# Side-chain replacements in a minibinder against the tail terminator

Target, the tail terminator: MRPAVQPADAAQLVKDWLKPVVATRFPSVAVRLEHDDNWALGSDPELVVFDDSGPLDQWPVNTRPTIRVTSWTTGRDLQYIHHALGLMLCNRIPGIASVLPGTAVLETRDSKTGADLASFTVRTRVRTIAL

Starting minibinder: NRLRELRRAYRAAARATRRSKREFRDWFNSPEGENWFSSRDQSPLKNPRKTADVEVAAGDELERALREEAAEHQ

In silico complex, binder last:
């Protein structure tokens, strides 16, 4: 079943906006919608943006997606996730009506790669796109 | 009546959140914010999360009521 309108893809909108604004200070940082399976210790830092909304939030139309941003770094280095969070809370992202804070910055370690991970969420409200 | 009350509560929460976000932006543009923004380690975050949690809860309640109304018309 398809709704009469389609919500904007918030993760795509955030990624497309975040990549150039982060690159101003960190030209080597990758910004992706999905983690690079080839990432390993020694790789450039990576920011991954994805829709972390629950199943009930997506039915039938999710106009308030929860977006998670995760940094992957070699060793503990929170400057990239702090930069992303600050930029997202302080600026207007085209196509996104509002951005509200979610979780604090939470850290974990990826046991497969040994990478240090840090993430936050934001709650968004997106504009619908007429089909 | 109930939808009007829920809309009013949401708007009030949204106003509080906008004020908190302005305060966060002022902090972000200050020297203290720049230190946090550049920090490689955990640092205290001046975060408008408390008011945002209230706005999210009010918005969820409003959205639930709207979904229930839509279901009643199918």
């Amino acid at each position: 079943m398809r709704p009469a309108v389609q919500p904007a893809d918030a993760a795509q909108l955030v990624k497309d906006w975040l990549k150039p604004v982060v690159a101003t200070r960190f030209p080597s940082v990758a910004v992706r919608l999905e983690h690079d399976d080839n990432w390993a210790l020694g790789s450039d830092p990576e920011l991954v943006v994805f829709d972390d909304s629950g199943p009930l939030d997506q039915w039938p139309v999710n106009t308030r997606p929860t977006i998670r941003v995760t940094s992957w770094t070699t060793g503990r280095d929170l400057q990239y996730i702090h930069h992303a969070l600050g930029l997202m809370l302080c600026n207007r992202i085209p196509g996104i009506a509002s951005v509200l804070p979610g979780t604090a910055v939470l850290e974990t370690r990826d046991s497969k790669t040994g990478a240090d991970l840090a993430s936050f969420t934001v709650r968004t409200r997106v504009r619908t796109i007429a089909l | 009546n109930r939808l009007r009350e829920l809309r009013r509560a949401y708007r009030a929460a949204a106003r509080a959140t906008r004020r908190s976000k302005r305060e966060f932006r002022d902090w972000f543009n200050s020297p203290e914010g720049e230190n946090w923004f550049s920090s490689r380690d955990q640092s205290p975050l001046k975060n408008p999360r408390k008011t945002a949690d209230v706005e999210v809860a009010a918005g969820d309640e409003l959205e639930r009521a709207l979904r229930e109304e839509a279901a009643e018309h199918q």

All structures and binding outcomes here are computational predictions, and none has been measured.

## Asp41Leu

After Asp41Leu, predicted affinity is about the same as that of the starting design, which is kept. The binder's loop trades a salt bridge with target Arg76 for packing against the same residue, while neighbouring Gln42 loses contacts with target Leu78 and Val105. The charge pair seems dispensable.

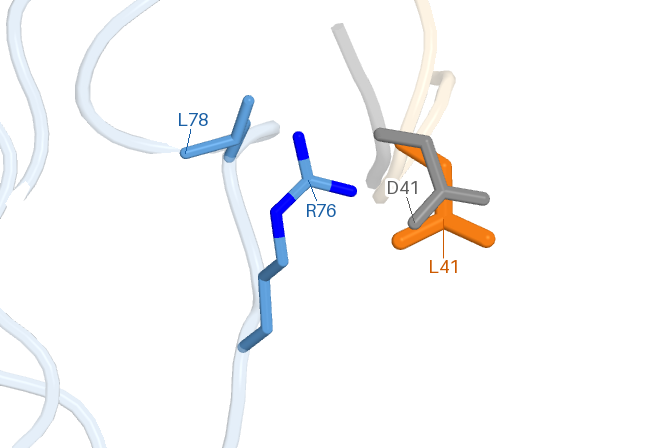
Asp41Leu beside target Arg76 and Leu78, with the old side chain gray, the new one orange and target residues blue. These views use one predicted model apiece and draw its polar contacts as dashes; some don't hold up in repeat predictions, and the text doesn't count them.

## Trp36Gln

With Trp36Gln in place, the binder is predicted to match the starting design, so tryptophan stays. This loop residue packs against target His82 and hydrogen-bonds to it through the backbone, whereas glutamine only grazes it. The contacts do not explain why the loss costs so little.

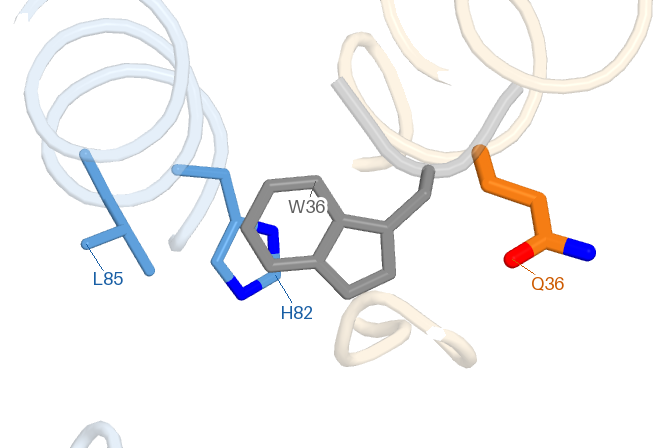
Trp36Gln with target His82 and Leu85.

## Arg25Tyr/Arg40Lys

Arg25Tyr/Arg40Lys makes predicted binding deteriorate sharply. Binder Arg25, in helix 1, originally rests against target Cys90, while loop residue Arg40 forms a salt bridge with target Asp77, packs against Asp77 and Gln79, and shares a backbone hydrogen bond with Leu78. The mutant cannot be placed reliably, and the effects of its replacements cannot be separated.

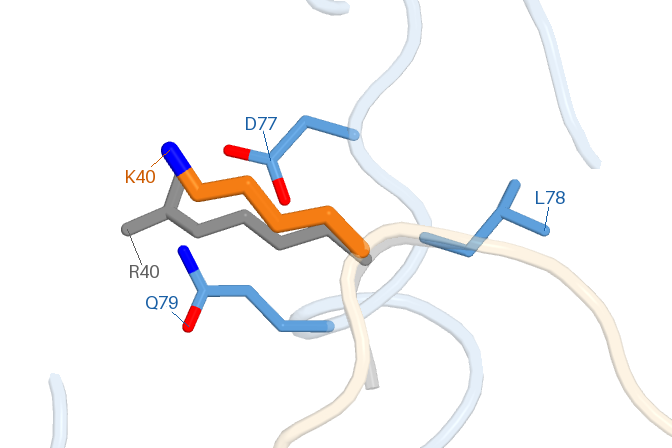
Arg40Lys with target Asp77, Leu78 and Gln79.

## Ala52Val

As far as predicted binding goes, Ala52Val is detrimental. Alanine in helix 3 fits against target Leu100 and Pro101, and valine yields no dependable model of the complex. A branched side chain may be too bulky here, and it is also less suited to a helix.

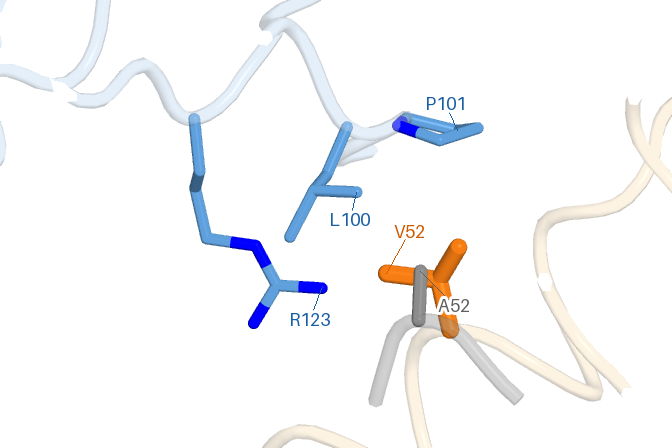
Ala52Val with target Leu100, Pro101 and Arg123.

## Arg67Ile

After Arg67Ile, computed affinity is essentially unchanged, and arginine is retained. Neither side chain at this late position in helix 3 keeps a steady contact with the target, which may explain the indifference. Elsewhere, binder Asp41 gains packing against target Arg76.

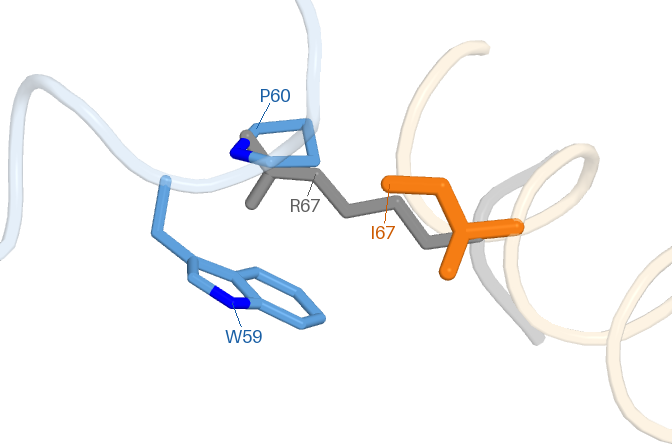
Arg67Ile with target Trp59 and Pro60, the old binder overlaid on the new pose.

## Ser38Gln

With Ser38Gln in place, the binder is expected to perform about like the starting design, which stands. The loop serine hydrogen-bonds to target Arg25, while the longer glutamine only brushes target Arg25 and Gln79. That hydrogen bond probably contributes little.

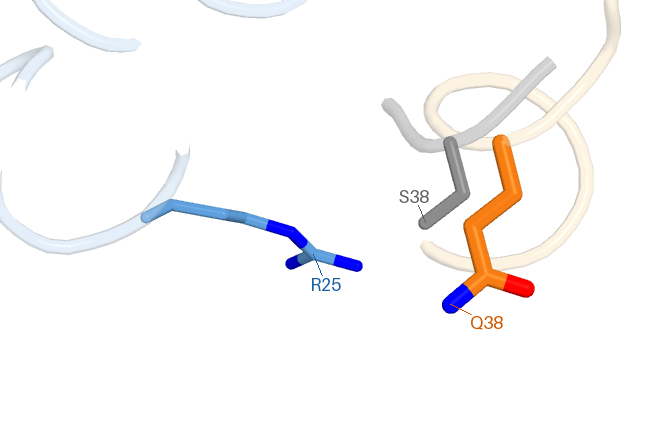
Ser38Gln with target Arg25.

## Phe28Asp

Modelled binding deteriorates greatly with Phe28Asp. The phenylalanine in helix 1 lies against Gly86 and Cys90 of a target helix, where glycine's lack of a side chain leaves room for a ring. The mutant has no trustworthy bound arrangement, plausibly because aspartate is too short to cover this patch and its charge is costly to bury.

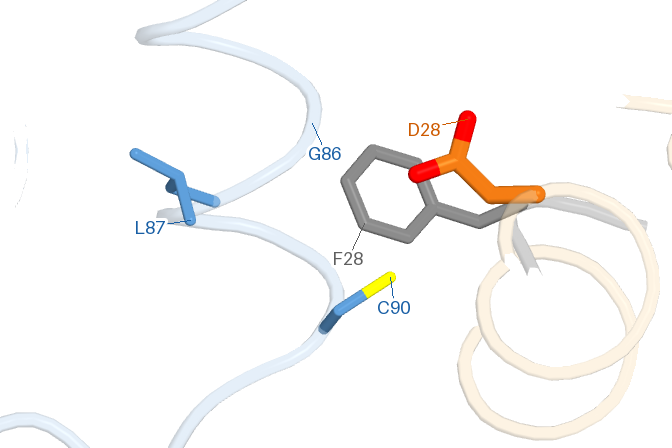
Phe28Asp overlaid on the earlier design's pose, with target Gly86, Leu87 and Cys90.

## Asp41Ala

For predicted binding, Asp41Ala is neutral and is not adopted. The loop's salt bridge to target Arg76 gives way to a hydrogen bond from the alanine backbone, and binder Gln42 again loses its contacts with target Leu78 and Val105. As with leucine, the result suggests that position 41 does not need a charge.

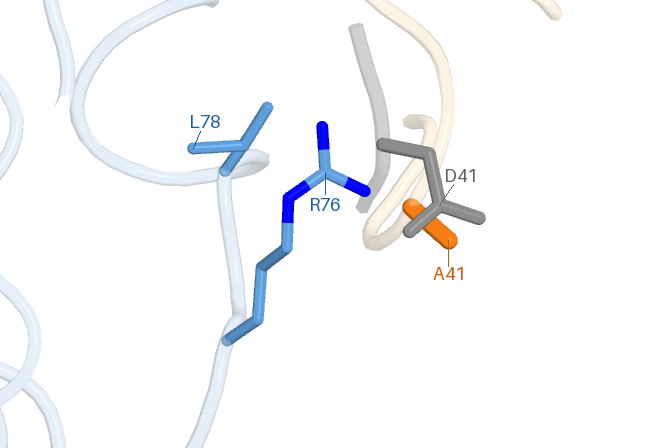
Asp41Ala with target Arg76 and Leu78.

## Arg40Leu/Asp41Met

After Arg40Leu/Asp41Met, predicted affinity is lower, and the binder's placement is uncertain. These nonpolar side chains cannot form the loop's salt bridges to target Asp77 and Arg76. Since position 41 tolerates other nonpolar residues, suspicion falls on losing Arg40, although no mutant tests that alone.

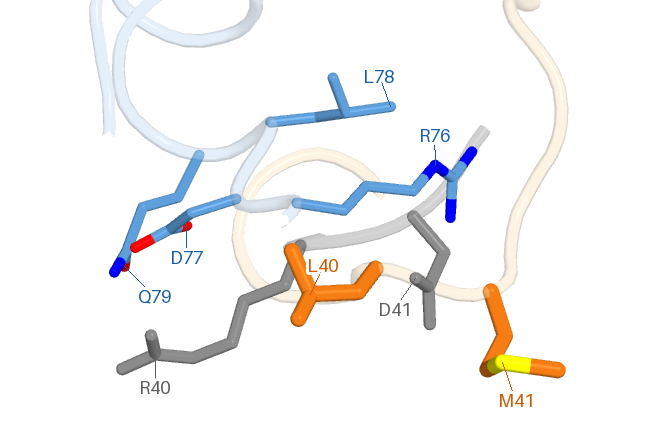
Arg40Leu/Asp41Met with target Arg76, Asp77, Leu78 and Gln79.

## Ala65Phe

With Ala65Phe in place, the binder roughly equals the starting design in computed binding, so alanine stays. Neither residue at this helix 3 position makes a lasting target contact, and the added ring apparently finds nothing to grip.

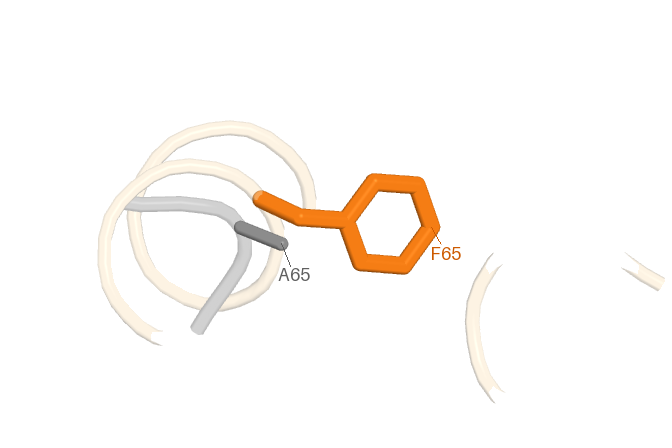
Ala65Phe, with no target residue near enough to draw.

## Tyr10Lys

Predicted binding deteriorates with Tyr10Lys, and no reliable complex emerges. The tyrosine in helix 1 only skims target Arg125, so contacts alone hardly explain the loss. Lysine might be repelled by that arginine, or the ring might support the binder's own fold.

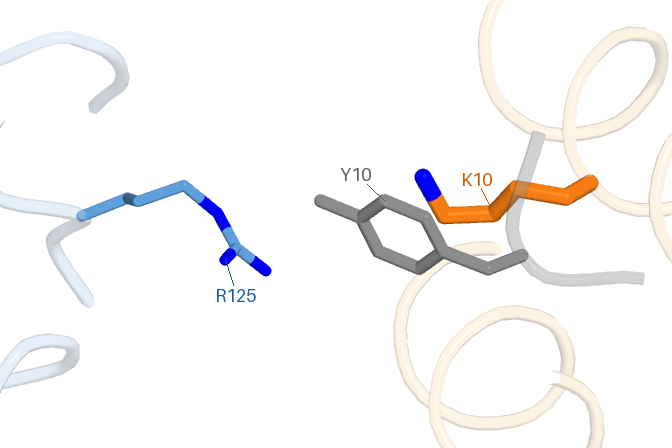
Tyr10Lys with target Arg125.

## Arg25Trp

As far as modelled binding goes, Arg25Trp is highly detrimental. Binder Arg25 packs against target Cys90, whereas the tryptophan mutant cannot be positioned with confidence. A flexible side chain may fit where a rigid ring cannot, which would also agree with the earlier mutant carrying tyrosine here.

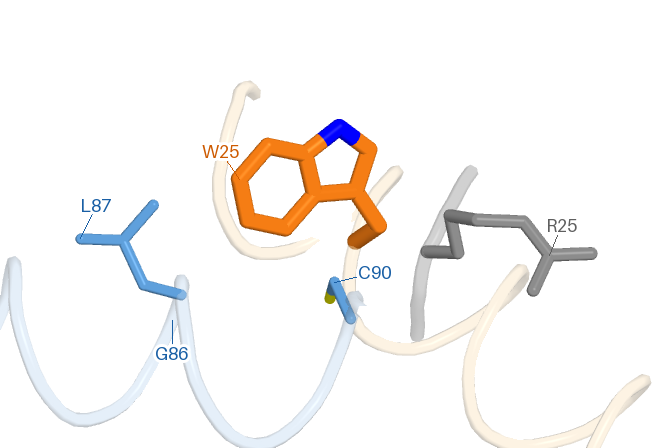
Arg25Trp with target Gly86, Leu87 and Cys90.

## Ser43Arg

After Ser43Arg, predicted affinity is higher, and this mutant replaces the starting sequence as the best design so far. Neither serine nor arginine, at the beginning of helix 3, touches the target consistently, so direct contacts do not account for the gain.

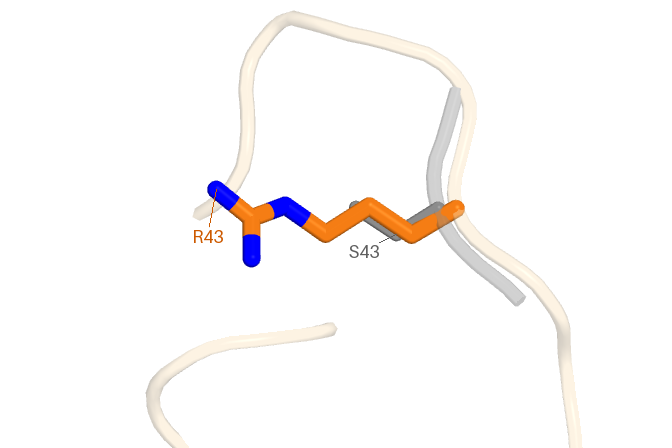
Ser43Arg, with no target residue close enough to show.

## Phe37Leu

With Phe37Leu added, the binder is predicted to outbind the Ser43Arg design, and both replacements are carried forward. In that design, the loop phenylalanine packs against target His82 and His83, and its backbone hydrogen-bonds to His83. Leucine loses the bond but keeps the packing and also reaches target Arg25, while binder Arg40 gains packing against target Gln79. A smaller hydrophobic side chain may let the loop settle more comfortably.

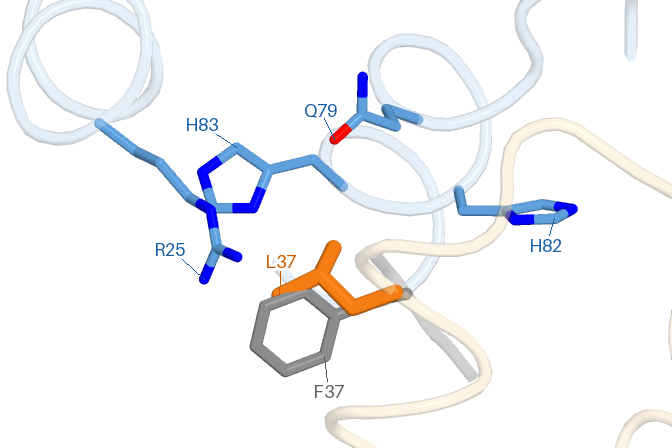
Phe37Leu with target Arg25, Gln79, His82 and His83.

## Pro48Leu/Glu55Gln

Computed binding improves over the best design so far with Pro48Leu/Glu55Gln, and both helix 3 replacements are kept. Leucine packs against target Pro101 as proline does, while glutamine retains only a trace of glutamate's contact with target Leu100.

The binder also shifts, losing the salt bridge from its Glu34 to target Arg25, along with the packing of its Leu37 against target His83 and its Arg40 against target Asp77. Removing proline may regularize the helix, but the contacts do not explain the gain, and neither replacement can be credited alone.

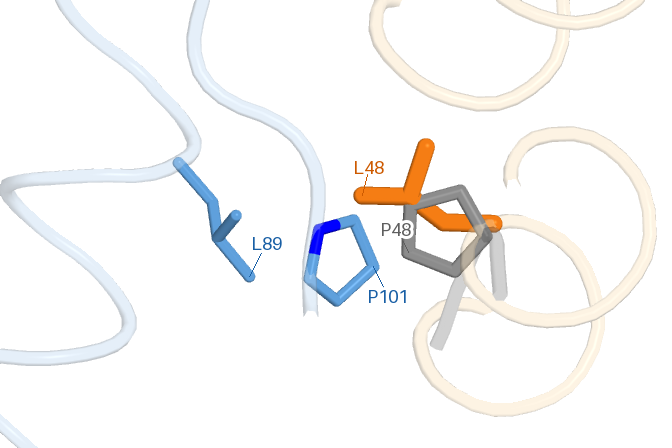
Pro48Leu with target Leu89 and Pro101.

## Phe28Val/Ala52Asn

For predicted binding, Phe28Val/Ala52Asn is severely detrimental, leaving no credible docked structure. Valine removes the ring that covers target Gly86 and Cys90, and asparagine puts a larger, polar group where alanine meets target Leu100 and Pro101. Both binder positions are sensitive to other replacements, so either could be responsible.

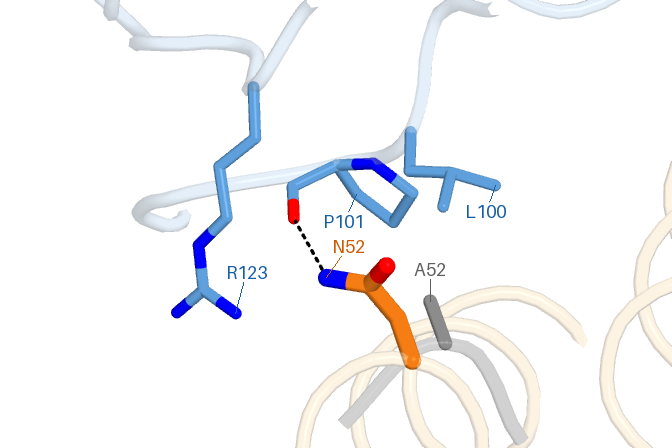
Ala52Asn with target Leu100, Pro101 and Arg123.

## Lys21Tyr

After Lys21Tyr, modelled affinity is far lower. Lysine in helix 1 hydrogen-bonds to the backbone of target Val99, in a strand. Tyrosine instead packs against target Leu89 and bonds to its backbone. Binder Glu34 regains its salt bridge with target Arg25, but binder Arg49 loses its bond to the backbone of target Gly102. The bonds to Val99 and Gly102 may matter more than the contacts gained.

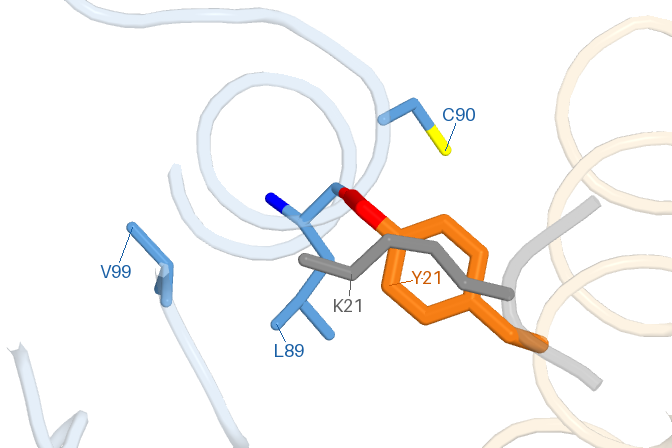
Lys21Tyr with target Leu89, Cys90 and Val99.

## Phe28Met/Leu45Met

With Phe28Met/Leu45Met in place, the binder is predicted to underperform the best design so far. Met28 keeps contact with target Gly86 but not Cys90, and binder Phe24 loses its packing against Gly86. Position 45, in helix 3, goes from grazing target Leu85 and Leu89 to grazing only Leu89.

New contacts from binder Lys21 to target Leu89 and binder Leu37 to target Val105 do not compensate. Poorer coverage of the target helix is a plausible cause, though the replacements are not tested separately.

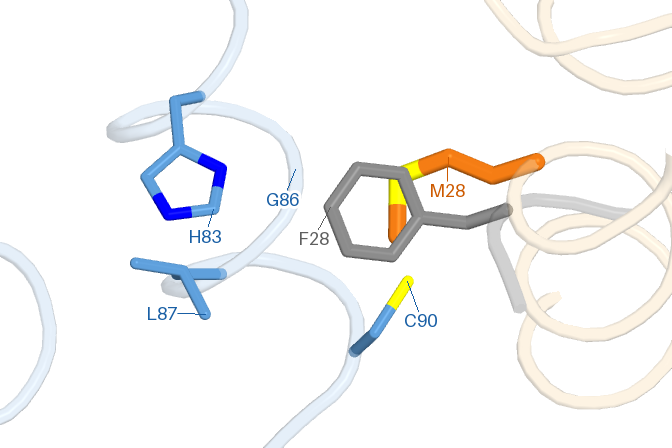
Phe28Met with target His83, Gly86, Leu87 and Cys90.

## Gln42Pro

As far as predicted binding goes, Gln42Pro is strongly beneficial and is kept. Although Gln42 touches the target in the starting design, it has no steady contact by this stage, and neither does proline. The gains come elsewhere: binder Lys21 bonds to the backbone of target Leu89, binder Phe28 packs against target His83, and the backbone of binder Glu34 bonds to target Arg25. Proline restricts backbone motion, so it may hold the loop before helix 3 in a shape that seats these residues better.

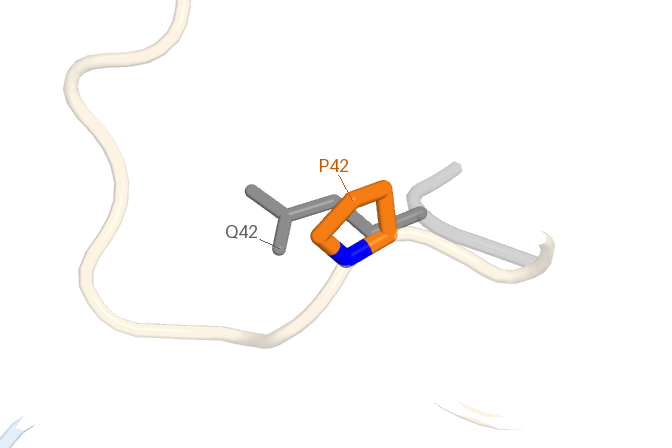
Gln42Pro, with no target residue within drawing range.

## Phe37Leu/Gln42Pro/Ser43Arg/Pro48Leu/Glu55Gln

The best design overall carries these five replacements. Its interface is modelled with confidence, and it is predicted to bind far better than the starting design.

Final minibinder: NRLRELRRAYRAAARATRRSKREFRDWFNSPEGENWLSSRDPRPLKNLRKTADVQVAAGDELERALREEAAEHQ

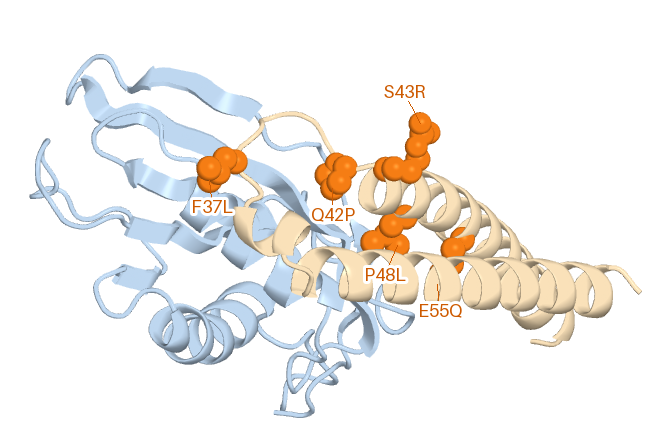
The whole final complex, with the target pale blue, the binder pale orange and the side chains that differ from the start as orange spheres.

## What this target wants from a binder

The predictions favor aromatic cover for the target helix around Gly86 and Cys90, supplied by binder Phe24 and Phe28. Every mutant that replaces Phe28 fares worse, although only aspartate is tested alone. Nearby, they favor long, flexible side chains: binder Lys21 to reach the backbone of target Leu89 and Val99, and binder Arg25 to lie against target Cys90.

Along helix 3, the favored design sets Leu48, Arg49 and a small Ala52 against target Pro101, with Arg49 also bonding to the backbone of target Gly102 and Thr103. Binder Asp53 pairs with target Arg123, against which binder Val56 packs, and binder Asp60 and Glu63 pair with target Arg64. Acidic side chains seem suited to these arginines, though no replacement tests them.

In the binder's loop, Trp36 ends up against target His82 and Leu85, and Leu37 against target Gln79. The predictions favor leucine at 37, proline at 42 and arginine at 43, the last two without steady target contact. The single replacements tried at binder positions 36, 38, 41, 65 and 67 make little difference in the starting design. The changes to avoid in the binder, according to the predictions, are aromatic rings at 21 or 25, loss of the ring at 28, extra bulk at 52, lysine at 10, and making 40 and 41 nonpolar together.